# Side-chain choices in a minibinder for chitooligosaccharide deacetylase

The target was chitooligosaccharide deacetylase from Enterobacter sp.

Target sequence: MDKLLIVNADDFGLSKGQNYGIVEACRHGVVASTTAMVNGEAVEHAAALSRELPGLGVGMHFVLTLGMPLSPMPGLTRSGQLGKWIWQMAEQGTLPLDEIARELDCQFNRFVDLFGREPTHIDSHHHVHMIPAIFPLVAQFAARKGVAMRVDRQVQASHDLTLSRAPTTQGYSSDFYGDEISETLFLQVLDASAARGEQSFEMMAHPAFVDNTVRKSAYCWSRLAELDVLTSPSLKYAIAERGYRLGSFLDL

Starting binder: HRLRELFRDGSDDAADEAVAMLRRFKRENDTSAAQRPLLMQIGFLGRETGNGDLVSKLLEVMYDE

Every structure and outcome here reflects a computed view of the interface, not a laboratory measurement.

## Helices 3 and 4 against the target

With R47W, predicted binding came out about equal to that of the starting design, which remained the current lead. Arg47, on binder helix 3, had rested against the target's Trp221 and Leu224, and tryptophan did the same. This suggested that the contact needed no positive charge.

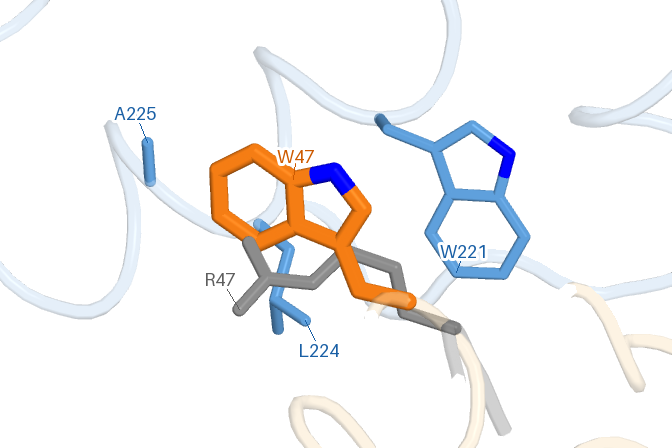
R47W beside target Trp221 and Leu224, with the old side chain in gray, the new one in orange and target residues in blue. Each close-up shows one of several predicted models, with close polar atoms joined by dashes; the description keeps to bonds found in a majority of the models.

Once L59R and E60D were introduced together, the binder was predicted to hold the target far more loosely. On helix 4, Leu59 had lain against target Tyr20 and Phe209, while Glu60 formed a salt bridge with target Lys16 and a hydrogen bond to Tyr20. The variant could not be placed reliably. Burying a charge among aromatic rings or shortening the acid could have been responsible, and neither mutation was kept.

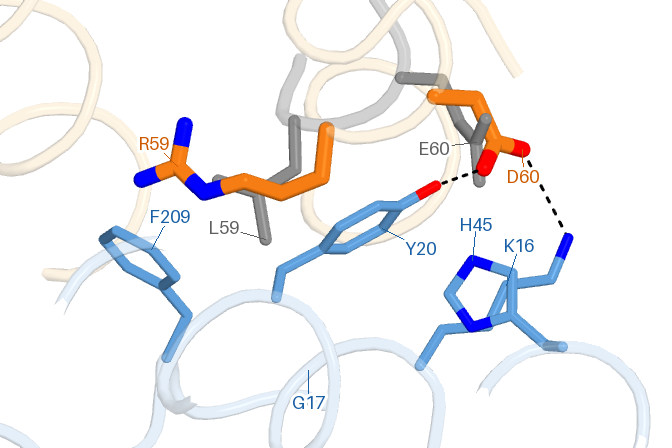
L59R and E60D with target Lys16, Tyr20 and Phe209.

Modeling suggested that, with R36L and L39I, the binder retained its affinity, so the lead stood. Binder Arg36 had made a salt bridge with target Asp228 and hydrogen bonds to Thr231 and the Asp228 backbone. Leucine instead leaned on target Glu24 and His28, and binder Ser32 gained a hydrogen bond to His28, perhaps offsetting the loss. Binder Ile39 met target Phe209 as leucine had.

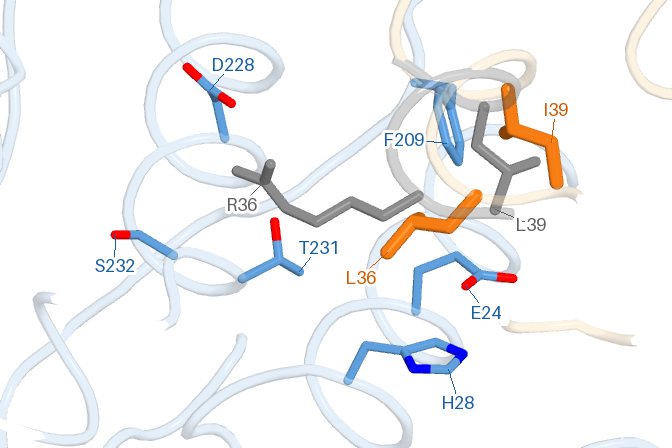
R36L and L39I with target Glu24, His28, Phe209, Asp228 and Thr231.

The computed affinity of the R47Y variant came out even with the current lead, which was kept. Tyrosine touched target Trp221 but not Leu224. Binder Phe44 also parted from target Asp228, and the backbone of binder Gly50 lost its hydrogen bond to target Arg215, all without evident cost.

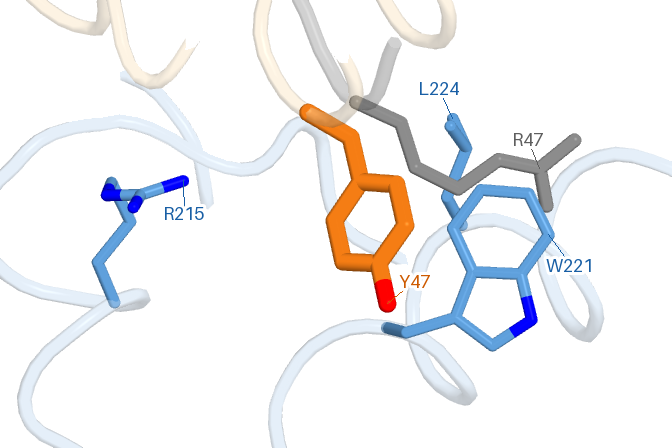
R47Y with target Arg215, Trp221 and Leu224.

For F44R, predicted affinity was retained, and the lead did not change. Phe44, on binder helix 3, had covered target Leu224 and Asp228, whereas arginine formed a salt bridge with Asp228. Binder Arg36 gained a salt bridge to target Glu24, while binder Leu39 left target Phe209. Charge pairing seemed to compensate for the lost packing.

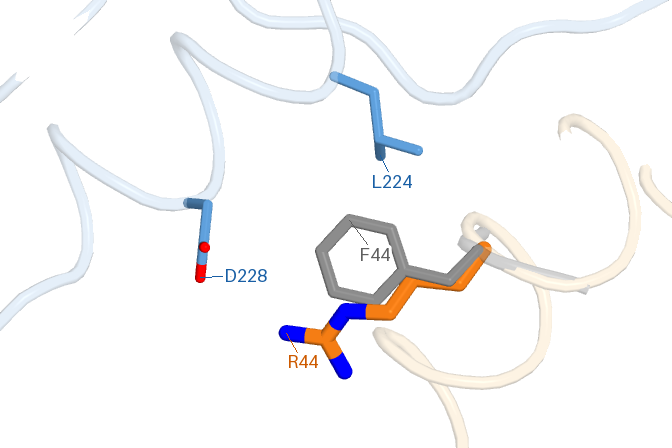
F44R with target Leu224 and Asp228.

With R47P, modeled binding came out weaker, and the mutation was dropped. Where arginine had met target Trp221 and Leu224, no dependable arrangement emerged. Proline lacks the backbone hydrogen that a helix uses for bonding, so distortion of helix 3 was a plausible cause.

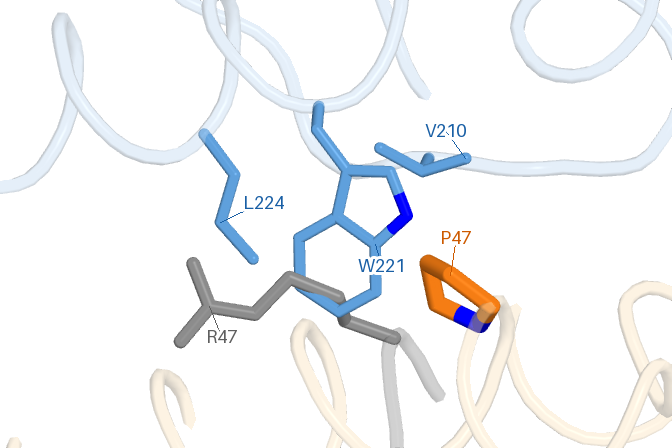
R47P with target Val210, Trp221 and Leu224.

Carrying V55K, the binder was predicted to bind far more loosely, and the variant was set aside. Val55, on binder helix 4, had only grazed target Phe209 and Val210. The new complex was too uncertain to interpret, but a long, charged lysine may have found neither room nor water beside those nonpolar residues.

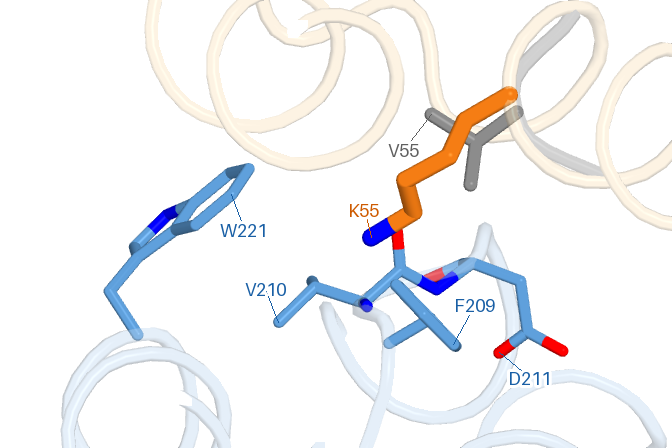
V55K laid onto the earlier design's pose, with target Phe209, Val210, Asp211 and Trp221.

Modeling suggested that the binder kept its affinity upon E60L, leaving the lead in place. Leucine gave up the salt bridge to target Lys16 and the hydrogen bond to Tyr20, which it merely brushed. Neighbors may have compensated: binder Asp64 now touched and hydrogen-bonded to Tyr20, and binder Tyr63 reached target Val23.

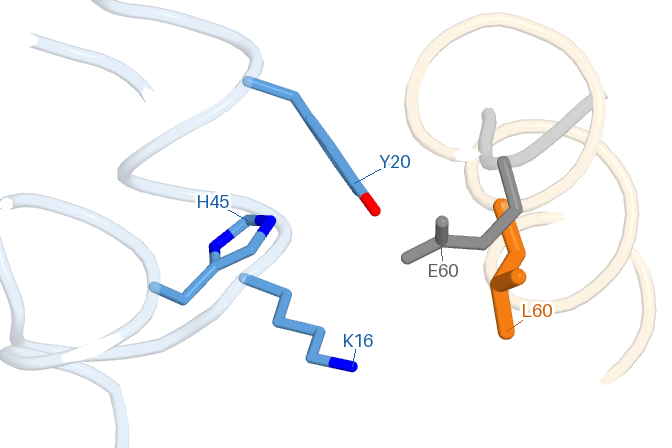
E60L with target Lys16, Tyr20 and His45.

## Around the target's Phe209

The predicted affinity of the L39S variant came out level with the current lead, and it was not adopted. Serine, though small and polar, still touched target Phe209, while binder Gln35 and Tyr63 picked up contacts with target His28 and Val23, respectively. Leucine's nonpolar bulk apparently contributed little here.

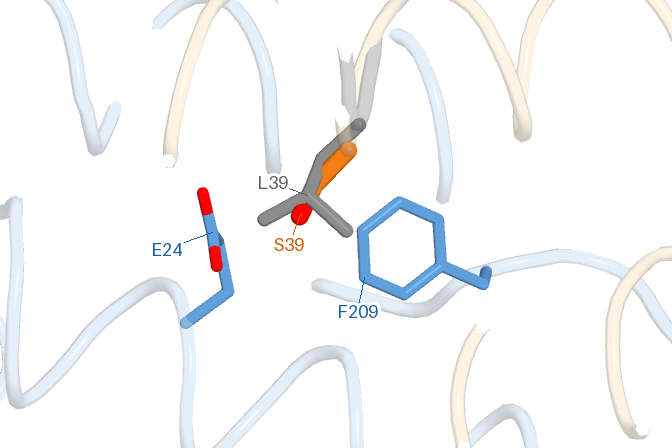
L39S with target Glu24 and Phe209.

For L59M, computed affinity was about unchanged, and leucine stayed. Methionine kept the contact with target Phe209 but lost Tyr20, and binder Arg36 gained a salt bridge to target Glu24. Another nonpolar side chain of similar size seemed acceptable on this aromatic surface.

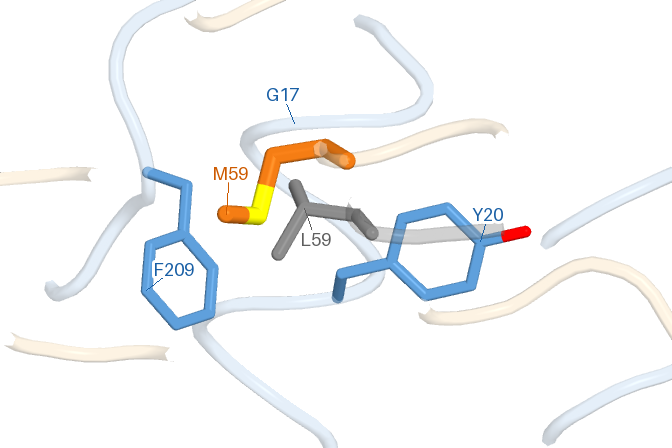
L59M with target Gly17, Tyr20 and Phe209.

With L39R, predicted binding came out far stronger, and this variant became the current lead. Leucine had simply rested on target Phe209. Arginine lay along target Glu24, formed a salt bridge with it and hydrogen-bonded to His28. In addition, binder Ser32 bonded to His28, binder Arg36 paired with Glu24, and binder Tyr63 met target Val23. Since the serine and isoleucine variants had changed little, the gain probably came from arginine's reach and charge, which suited this polar patch.

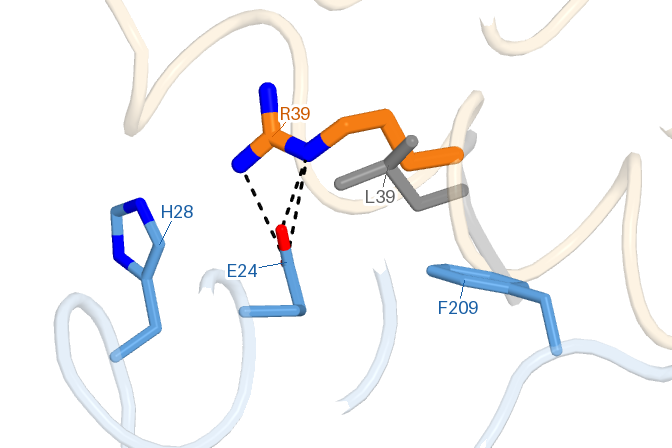
L39R with target Glu24, His28 and Phe209.

## Along helix 4

Once S56E and Y63F were added, the binder was predicted to bind more tightly, and both were carried forward. Binder Ser56 had scarcely reached target Asp211. The longer glutamate lay against Asp211 and Asn212 and hydrogen-bonded to the side chain and backbone of Asn212, despite the nearby negative charge of Asp211.

Binder Phe63 kept tyrosine's packing against target Tyr20, Val23 and Phe209 but lost the hydrogen bonds to Glu24 and the Tyr20 backbone. Elsewhere, binder Arg39 touched Phe209, and binder Arg47 left target Leu224. This variant alone could not separate the two mutations.

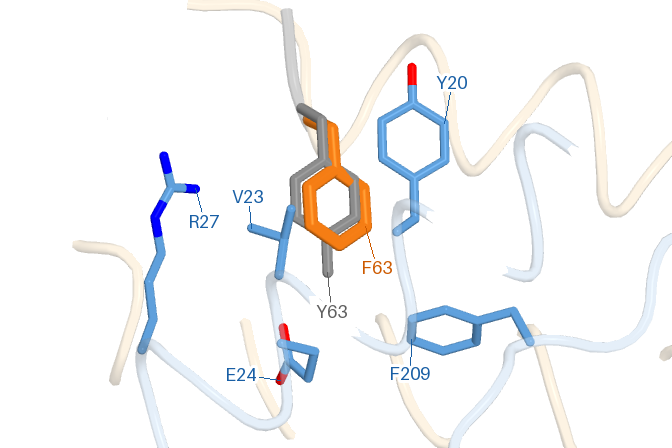
Y63F with target Tyr20, Val23, Glu24 and Phe209.

Modeling suggested that, upon G52L, the binder gained affinity, making this the current lead. Binder Gly52 had hardly met target Asn212 and Arg215, whereas leucine settled against both and against Asp211. The added packing, perhaps helped by leucine's greater preference for helices, seemed to outweigh losing the binder's Gly50 hydrogen bond to Arg215 and its Arg39 contact with target Phe209.

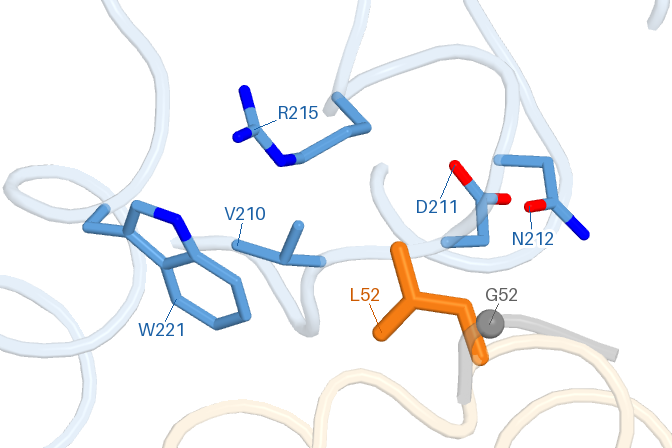
G52L with target Asp211, Asn212 and Arg215.

The computed affinity of the F63Y variant came out even with the current lead, so phenylalanine stayed. The restored hydroxyl again bonded to target Glu24 and the Tyr20 backbone, and the ring kept the same neighbors. Those bonds may only have replaced bonds to water. The tie also pointed to S56E as the likelier source of the earlier paired gain.

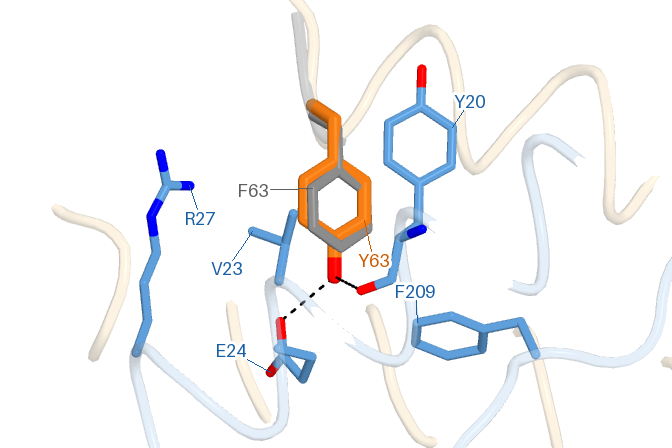
F63Y with target Tyr20, Val23, Glu24 and Phe209.

## Beside the target's Trp221

For R47H, predicted affinity was retained, and the lead kept arginine. Both side chains rested on target Trp221. Together with the tryptophan and tyrosine variants, this suggested that binder position 47 accepted varied bulky side chains, provided the helix stayed intact.

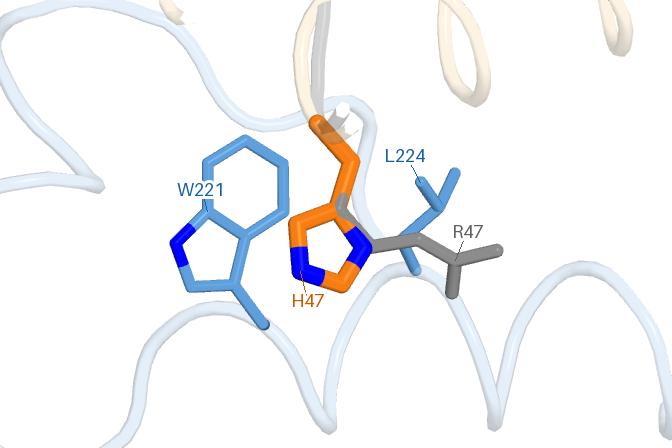
R47H with target Trp221 and Leu224.

With L52I, modeled binding came out about equal to the current lead, and leucine was kept. Isoleucine preserved the contacts with target Asp211, Asn212 and Arg215 and added Trp221, while binder Arg36 lost its salt bridge to target Glu24. Either branched shape appeared to fill this space adequately.

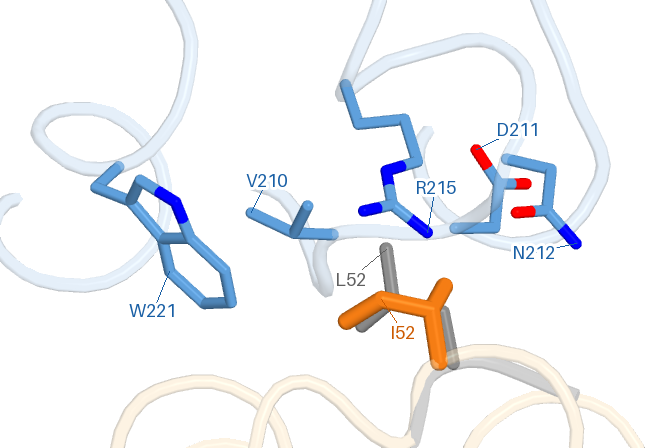
L52I with target Asp211, Asn212, Arg215 and Trp221.

## The whole interface

The best design overall carried L39R, G52L, S56E and Y63F. It ranked far above the start in predicted binding, and its interface was modeled with confidence.

Final binder: HRLRELFRDGSDDAADEAVAMLRRFKRENDTSAAQRPLRMQIGFLGRETGNLDLVEKLLEVMFDE

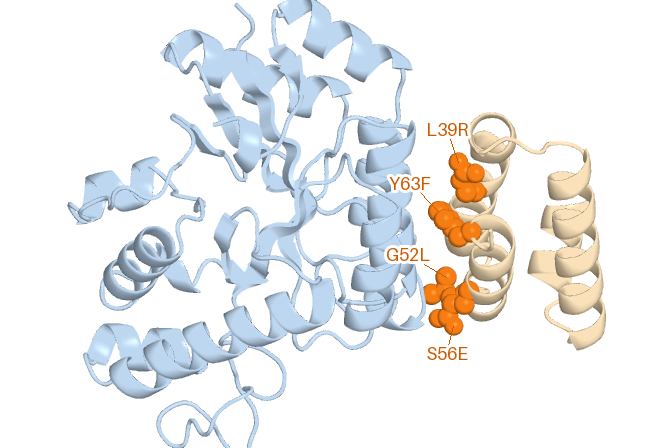
The final complex, with the target in pale blue, the binder in pale orange and side chains that differ from the start as orange spheres.

On binder helix 3, the predictions favored arginine at position 39, long enough to reach target Glu24 and His28. Binder Met40 lay against target Phe209, Leu227 and Asp228 but was never varied, while positions 36, 44 and 47 tolerated quite different side chains.

On helix 4, they favored leucine or isoleucine at position 52 against target Asp211, Asn212 and Arg215, and probably glutamate at 56 for hydrogen bonding to Asn212. The target's Tyr20 and Phe209 were suited by a nonpolar side chain at binder position 59 and an aromatic ring at 63, with or without a hydroxyl. The predictions argued against proline at 47, lysine at 55, and the combination of arginine at 59 with aspartate at 60.